# Antibody variants against a charged surface of a DNA repair methyltransferase

A surface that mixes positive and negative side chains is an awkward one to bind, because a group placed to pair with one charge may be repelled by its neighbour. The site studied here, on a bacterial methylated-DNA--[protein]-cysteine S-methyltransferase, posed this problem to an antibody Fv, with arginines and glutamates interspersed across its helices and loops.

Target sequence: MLGCITFIKNVKKNSFAERVRDAVRQIPRGETRSYREVARAIGHPGAARAVGTVMKNNHDLSVPCHRVIRANGEIGGFNRGGSEAKKKLLKLESAI

Starting Fv: VH: QVQLQESGAELVRPGASVKLSCKASGYTFTDYDDNWVKQRPGQGLEWIGNIYSKYGTTNYNQKFKDKATLTVDKSSNTAYIQLSSPTSEDSAVYYCTRRHNGLDYWGQGTTLTVSA VL: DIQLTQSPALMSASPGEKVTMTCSASSSVDRMYWYQQKPRSSPKPWIYLTSKLASGVPARFSGSGSGTSYSLTISSMEAEDAATYYCQQRDLIPDTFGGGTKLELK

This is the structural model for those sequences.
């Protein structure tokens, strides 16, 4: 397992970050997922914090980062105008 | 007004592939995924899978991955389920449903009867 | 797969009685969804995100829970509430439903 990880670190389209972005792209309008749910979906059930870091650093507008919230239902942060902007987007989508 | 209009009831012989349709209206088809749910007579609900028309991506319940094929036609806002090699175990009502905070709109259901 | 076990499978209640039914998950989930189904009808969305009522659902209904234990409560049974109720999780693919609780008017 460890040796396979070393060999695949140069494959950009299968990176952890791109797998996270792809999983988040699958969240339709009006839906939310938790960071933990996204981590589970990509086969890394302990990686919720790392999912959060990918979302924080994301600049691809096709990735609906605002649809990822904390497991307890708290909105959390958002790199495009903070938690108030995120809450607004979710309300416009009727996700909350 | 959101509507999911499913195709009419089907009676098929074992082994004769069948394709059921679900026409969506009243919303932007590519904003939501389409889900298929099976219900055998007098029994509960089983999720078959979904298809997200925006990307054409599917997820299947493993139980159905060799039975069901989900497709969409974005030009007609229509989702399809094709059932291969039907047996009497496939006789059921098949629902298409939209996901928006859970499964918020359901078609009327298509009854499939596979005669022995 | 996450298995959902609903209890009881069948129950009766008189008008005005408080009704509580449960949905138990085989592993922790973040949110639970509930559907009402009457005979010869499609399921209807009833409760989403554990505790939020779908459009048109009477205020006498409520949902609660966390982790592996969730419930649907009717504060005061009415005749129209007789139906089968299904819980659903979507934390992990495949989506799964509980086996249902059939609620009858006594």
């Amino acid at each position: 397992m460890l040796g396979c990880i070393t060999f695949i670190k140069n494959v950009k389209k299968n990176s952890f970050a791109e797998r996270v972005r792809d999983a988040v792209r699958q969240i339709p309008r009006g839906e939310t997922r938790s960071y933990r749910e996204v981590a589970r979906a990509i086969g890394h059930p302990g990686a919720a914090r790392a999912v959060g870091t990918v979302m924080k650093n994301n600049h691809d507008l096709s990735v609906p980062c605002h649809r990822v919230i904390r497991a307890n239902g708290e909105i959390g942060g958002f790199n495009r105008g903070g938690s108030e902007a995120k809450k607004k987007l979710l309300k416009l989508e009727s996700a909350i | 007004q959101v509507q999911l209009q499913e195709s009419g009831a089907e009676l098929v012989r074992p082994g004769a592939s069948v394709k059921l349709s679900c026409k969506a209206s009243g919303y932007t088809f590519t904003d939501y995924d389409d889900n298929w749910v099976k219900q055998r007579p007098g029994q509960g609900l089983e999720w078959i899978g979904n298809i997200y028309s925006k990307y054409g991506t599917t997820n299947y319940n493993q139980k159905f991955k060799d039975k069901a094929t989900l497709t969409v036609d974005k030009s007609s806002n229509t989702a399809y389920i094709q059932l291969s090699s039907p047996t009497s175990e496939d006789s059921a009502v098949y629902y298409c449903t939209r996901r928006h905070n859970g499964l918020d709109y359901w078609g009327q259901g298509t009854t499939l009867t596979v005669s022995a | 797969d996450i298995q959902l076990t609903q209890s009881p499978a069948l129950m009766s209640a008189s008008p005005g009685e408080k009704v509580t039914m449960t949905c138990s998950a085989s592993s922790s989930v973040d949110r639970m969804y509930w559907y009402q189904q009457k005979p010869r009808s499609s399921p209807k969305p009833w409760i989403y995100l554990t505790s939020k009522l779908a459009s048109g659902v009477p205020a006498r209904f409520s949902g609660s829970g966390s982790g592996t234990s969730y419930s649907l409560t009717i504060s005061s049974m009415e005749a129209e509430d007789a139906a089968t109720y299904y819980c659903q999780q979507r934390d992990l693919i495949p989506d799964t439903f509980g086996g249902g609780t059939k609620l009858e008017l006594k």

All structures were computed, and effects on binding were judged from a model's scoring of the interface, not by experiment. Numbering ran sequentially along each chain and followed no antibody scheme. Binder residues were labelled heavy or light.

## 1. Light D30E, D91E and D95Y

The first candidate combined light D30E, D91E and D95Y, and the modelled interface improved greatly over the starting design. In CDR-L1, light Glu30 kept the aspartate's hydrogen bond to target Ser34 and salt bridge to Arg36, and packed against Arg36 in place of Ala71. In CDR-L3, light Glu91 kept the salt bridges to target Arg36 and Arg40 and added packing against Arg40. Light position 95 had no stable contact before or after. Heavy-chain contacts around target Gln26, Pro28 and Arg29 also rearranged.

The longer acids may have fitted the arginines better, but the replacements were not tested separately here. All three were carried forward in the current lead.

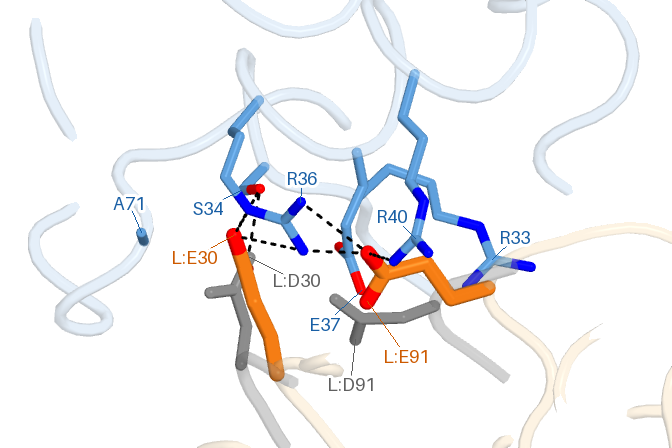
Light D30E and D91E near target Ser34, Arg36, Glu37 and Arg40, with old side chains in gray, new ones in orange and target residues in blue. The close-ups each come from a single predicted structure, whose polar contacts are dashed; the text goes by what most predictions agree on, which may be fewer bonds.

## 2. Light S27R

Light S27R had a strongly negative predicted effect and was discarded. The CDR-L1 serine had hydrogen-bonded to target Arg40, whereas the arginine variant could not be placed reliably. Exchanging a small hydrogen-bonding partner for a large cation probably brought repulsion and crowding.

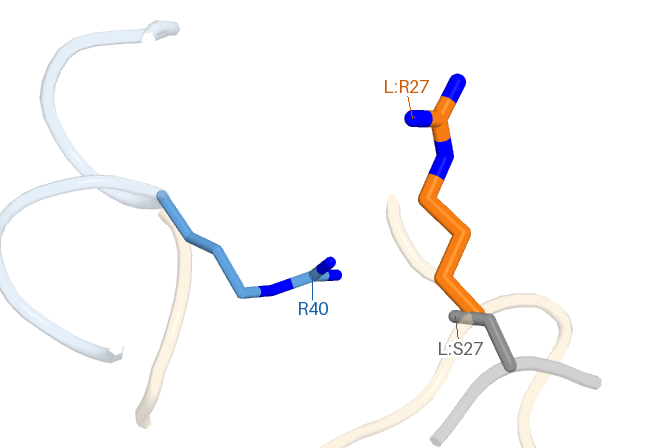
Light S27R beside target Arg40.

## 3. Heavy R99S and light R31H

With heavy R99S and light R31H, the modelled interaction became much weaker. Heavy Arg99 in CDR-H3 had formed a salt bridge with target Glu31 and contacted Gln26 and Pro28. Light Arg31 in CDR-L1 had paired with target Glu37 and hydrogen-bonded to Thr32. No dependable structure emerged, plausibly because both target glutamates lost a positive partner. Neither replacement could be blamed alone, and neither was kept.

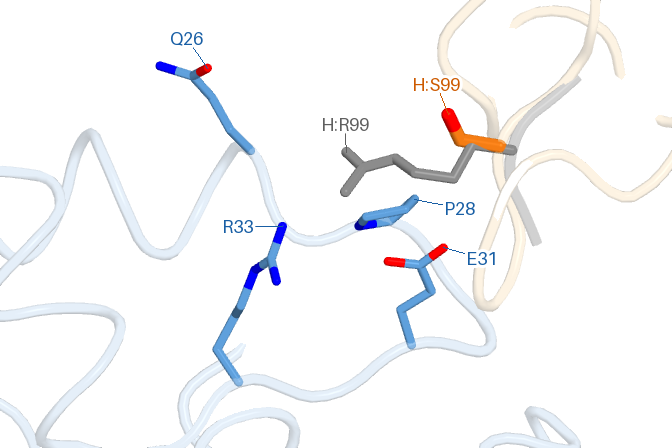
Heavy R99S laid onto the earlier design's pose, with target Gln26, Pro28, Glu31 and Arg33.

## 4. Light E30D

The reversion light E30D was far inferior by the score. Light Glu30 had engaged target Ser34, Arg36 and Glu37, and shortening it by a methylene left the binding mode uncertain. This isolated change showed that glutamate mattered in the current lead, which retained it. Since charge was conserved, geometry was the likely cause, although aspartate had reached these same partners in the starting design.

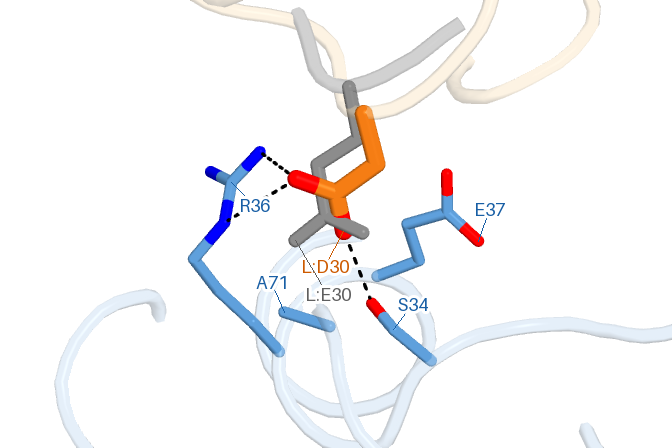
Light E30D with target Ser34, Arg36, Glu37 and Ala71.

## 5. Heavy F29D

Heavy F29D strengthened the modelled interaction and entered the current lead. The CDR-H1 phenylalanine had made no stable target contact, and the aspartate only grazed target Arg29. Nearby, however, heavy Asp31 gained hydrogen bonds to the backbone of target Arg29 and a salt bridge to Arg67, while heavy Arg99 and His100 lost some contacts. The benefit may therefore have been indirect, arising from a resettled loop.

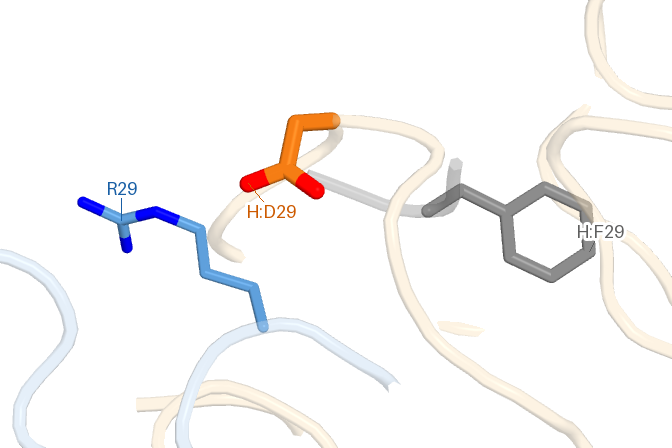
Heavy F29D near target Arg29, with the old binder laid onto the new pose.

## 6. Heavy H100Y

The predicted effect of heavy H100Y was about neutral. The CDR-H3 histidine had only brushed target Arg29, whereas tyrosine packed against it, as did the adjacent heavy Asn101. An aromatic ring can lie favorably along an arginine, but the added contact brought no evident advantage, so histidine stayed.

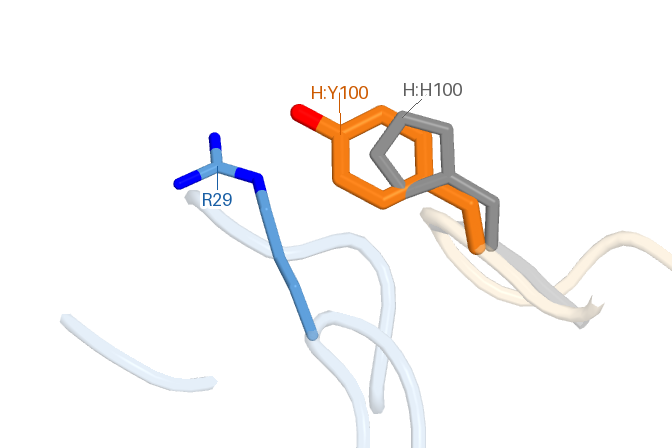
Heavy H100Y beside target Arg29.

## 7. Light L92K

After light L92K, the modelled interface deteriorated sharply. The CDR-L3 leucine had rested against target Arg40, and the lysine candidate gave no trustworthy pose. A nonpolar side chain can pack along an arginine without electrostatic cost, whereas lysine presumably repelled it. Leucine was retained.

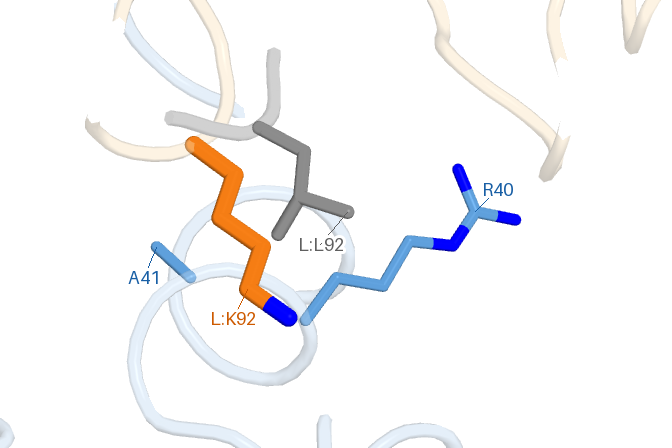
Light L92K with target Arg40 and Ala41.

## 8. Light I93V

Light I93V left the modelled interaction essentially unchanged and was not adopted. Neither side chain at this CDR-L3 position made lasting contact with the target, so the lost methyl group apparently mattered little.

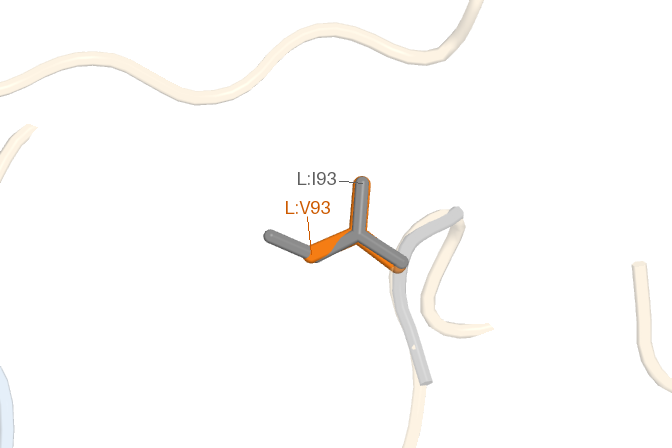
Light I93V, with no target residue close enough to be drawn.

## 9. Light E30Y

The light E30Y candidate was inferior to the current lead by the score. Tyrosine gave up the glutamate's bonds to target Ser34 and Arg36, instead hydrogen-bonding to Thr32 and packing against Ile69, Ala71 and Gly73. The Fv shifted, and heavy Asp31 lost its backbone hydrogen bond with target Arg29 and its salt bridge to Arg67. The new contacts seemingly did not repay these losses, and the candidate was set aside.

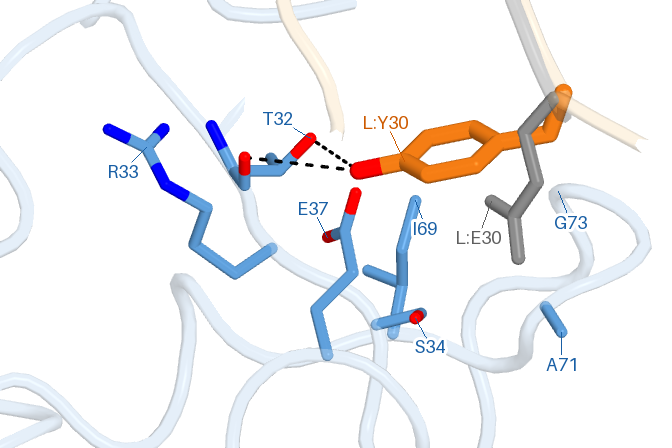
Light E30Y with target Thr32, Ser34, Ile69, Ala71 and Gly73, the old binder laid onto the new pose.

## 10. Light R31K

Light R31K had a positive predicted effect and was carried forward. Lysine preserved the salt bridge to target Glu37, and the backbone of light Arg90 gained a hydrogen bond to target Arg33. The smaller cationic group may have fitted more easily among the target's arginines, although its own contacts did not explain the gain.

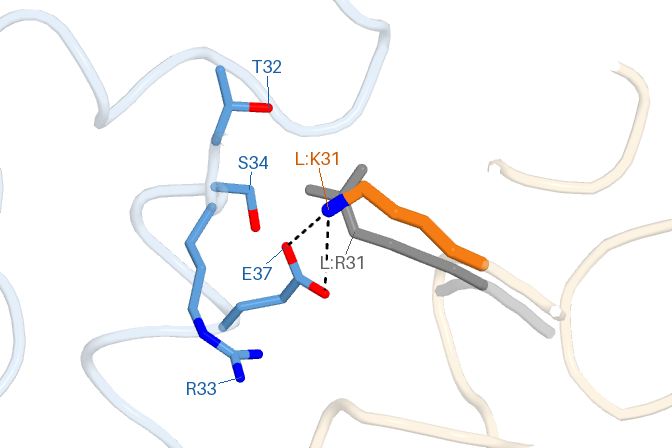
Light R31K with target Thr32, Arg33, Ser34 and Glu37.

## 11. Heavy T58I and L103N with light E30D

Together, heavy T58I, heavy L103N and light E30D weakened the modelled interaction, and none was kept. The heavy positions, in CDR-H2 and CDR-H3, had no stable target contact in either form. Light Asp30 still bonded to target Ser34 and formed a salt bridge with Arg36. Heavy Asp29 and Asp31 gained salt bridges to target Arg29, but heavy Asp31 lost its backbone bond there and its pairing with target Arg67. Heavy Tyr55 also lost its hydrogen bond to target Ser62. The result agreed with the earlier reversion but could not be assigned to one replacement.

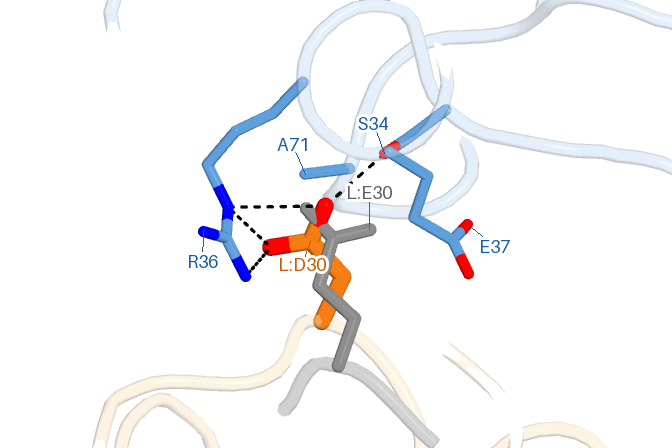
Light E30D among target Ser34, Arg36, Glu37 and Ala71.

## 12. Heavy Y32H and Y52R

With heavy Y32H and Y52R, the modelled interface improved, and both joined the current lead. Heavy position 32 in CDR-H1 remained in marginal contact with target Pro28. In CDR-H2, heavy Arg52 kept the tyrosine's packing against target Gln26 and Pro28 and added hydrogen bonds to the backbone of Arg25, Gln26 and Ile27.

Carbonyls exposed at the end of a helix suit a guanidinium donor, which may have outweighed the nearby positive charge of target Arg67. The contribution of each replacement nevertheless remained untested.

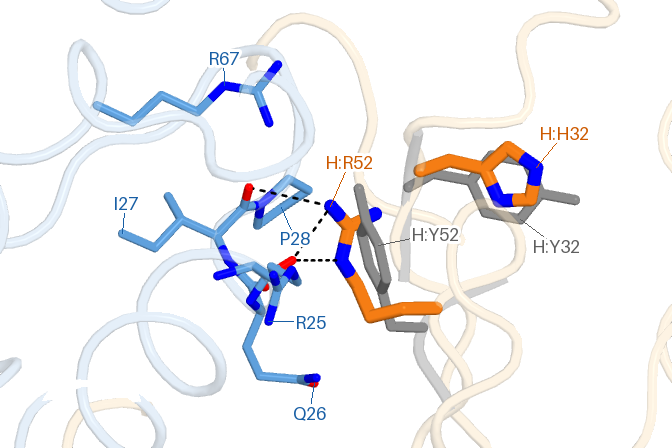
Heavy Y52R and Y32H with target Arg25, Gln26, Ile27, Pro28 and Arg67.

## 13. Light E30Y

Applied to the updated lead, light E30Y had a negative predicted effect. This time tyrosine stayed against target Arg36 and Glu37, but the hydrogen bond to Ser34 and salt bridge to Arg36 disappeared. Light Glu91 also stopped packing against target Glu37. Packing alone appeared unable to substitute for the carboxylate, and glutamate remained.

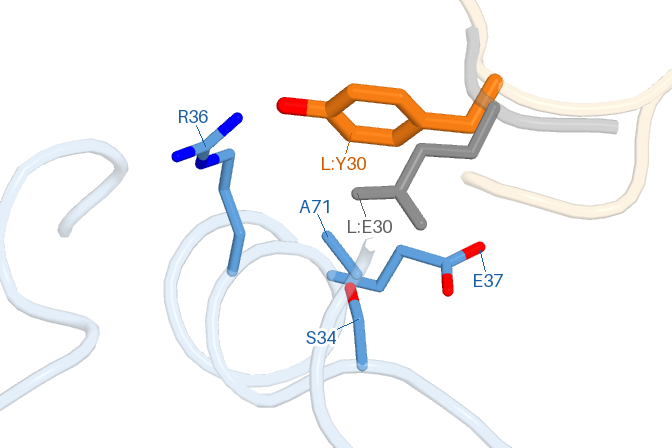
Light E30Y with target Ser34, Arg36, Glu37 and Ala71.

## 14. Heavy Y55R and R99E with light E91D

A candidate bearing heavy Y55R, heavy R99E and light E91D proved far inferior by the score and was dropped. In the current lead, heavy Tyr55 contacted target Arg25 and Ser62, heavy Arg99 paired with target Glu31, and light Glu91 bridged target Arg36 and Arg40. The variant had no reliable placement. Like charges facing target Arg25 and Glu31 were plausible causes, as was the shorter acid, but their effects could not be separated.

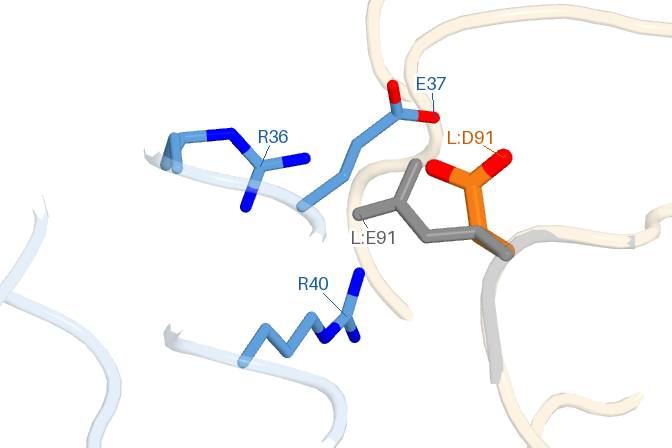
Light E91D laid onto the earlier design's pose, with target Arg36, Glu37 and Arg40.

## 15. Light E30D, M32I and Y95R

When light E30D, M32I and Y95R were combined, the modelled interface deteriorated. Light Asp30 kept the bonds to target Ser34 and Arg36 and added a salt bridge to Arg40, but no longer packed against Arg36. Light position 32 stayed without stable contact, and light Arg95 only skimmed target Gln26. Elsewhere, heavy Asn50 gained a hydrogen bond to target Gln26, light Ser27 lost its bond to target Arg40, and CDR-H3 lost packing against target Arg29. The losses may have outweighed the gains, and the current lead was unchanged.

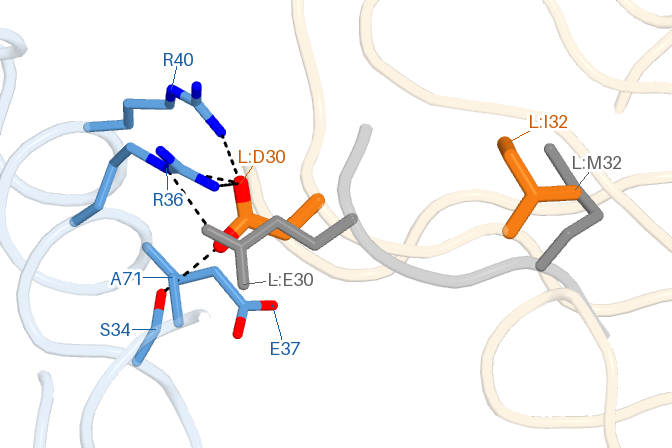
Light E30D and M32I with target Ser34, Arg36, Glu37 and Arg40.

## 16. Heavy K54L

Heavy K54L was roughly level with the current lead by the score and was not retained. Neither lysine nor leucine at this CDR-H2 position engaged the target consistently, which probably explained why removing the charge made little difference.

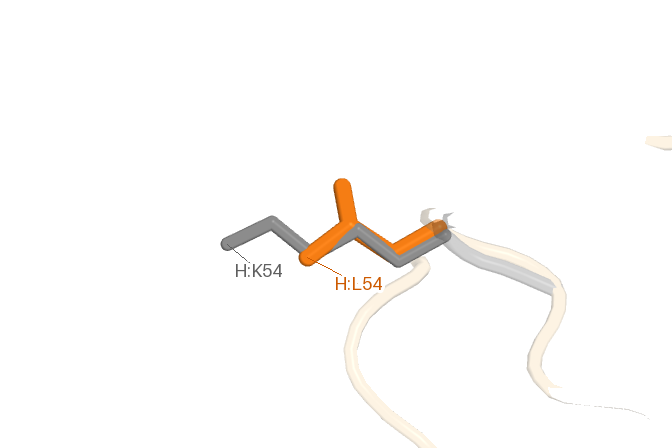
Heavy K54L, with no target residue near enough to be drawn.

## 17. Heavy D31R and light E30Q

Heavy D31R with light E30Q made the modelled interaction far weaker, and both were rejected. Heavy Asp31 had paired with target Arg67, and light Glu30 with target Arg36. The candidate could not be positioned with confidence. Reversing one charge and neutralizing the other presumably removed these pairings, although the share of each was unknown.

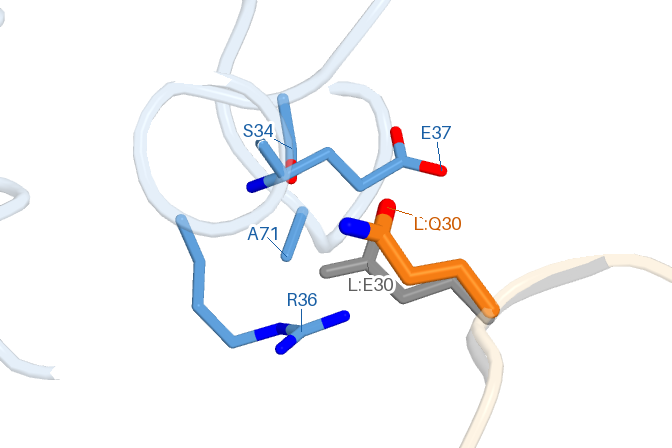
Light E30Q laid onto the earlier design's pose, with target Ser34, Arg36, Glu37 and Ala71.

## The resulting design

Candidate 12 was the best overall, far superior to the start by the score and with a confidently predicted interface. It carried heavy F29D, Y32H and Y52R, and light D30E, R31K, D91E and D95Y.

Final Fv: VH: QVQLQESGAELVRPGASVKLSCKASGYTDTDHDDNWVKQRPGQGLEWIGNIRSKYGTTNYNQKFKDKATLTVDKSSNTAYIQLSSPTSEDSAVYYCTRRHNGLDYWGQGTTLTVSA VL: DIQLTQSPALMSASPGEKVTMTCSASSSVEKMYWYQQKPRSSPKPWIYLTSKLASGVPARFSGSGSGTSYSLTISSMEAEDAATYYCQQRELIPYTFGGGTKLELK

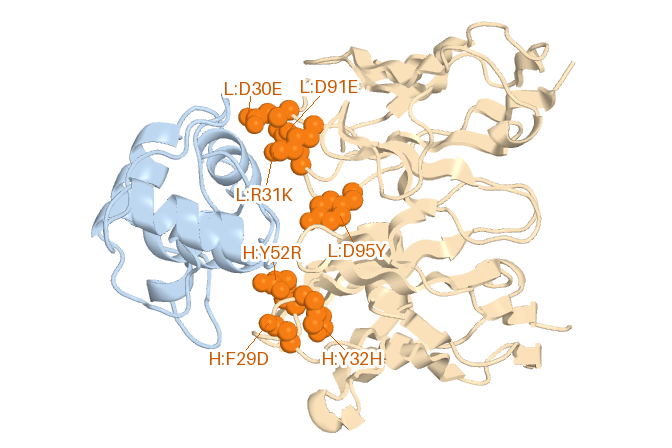
The final complex, with the target in pale blue, the binder in pale orange and side chains that differ from the start as orange spheres.

## What the predictions favored

On the light chain, the predictions favored glutamates at positions 30 and 91, facing the target helix that bears Arg36 and Arg40. The evidence was firmest at light position 30, where aspartate and tyrosine were each inferior as lone replacements. Lysine was preferred at light position 31, opposite target Glu37, and the uncharged light Ser27 and Leu92 suited target Arg40.

On the heavy chain, the favored interface placed an acid at position 31 against target Arg67 and an arginine at position 99 against target Glu31. Heavy Arg52 donated hydrogen bonds to the target backbone from Arg25 to Ile27, and heavy Tyr55 packed against target Arg25 and Ser62. These assignments rested on contacts and combined replacements, so they were less certain. Heavy Thr57 and Asn59 added polar contacts to target Gln26, heavy His100 and Asn101 lay against target Arg29, and aspartate at heavy position 29 helped, perhaps indirectly.

The predictions argued against placing cations beside target Arg40, shortening or replacing light Glu30, and stripping partners from the target's charged residues. Added packing at heavy position 100, and the changes at the noncontacting heavy position 54 and light position 93, offered no predicted gain.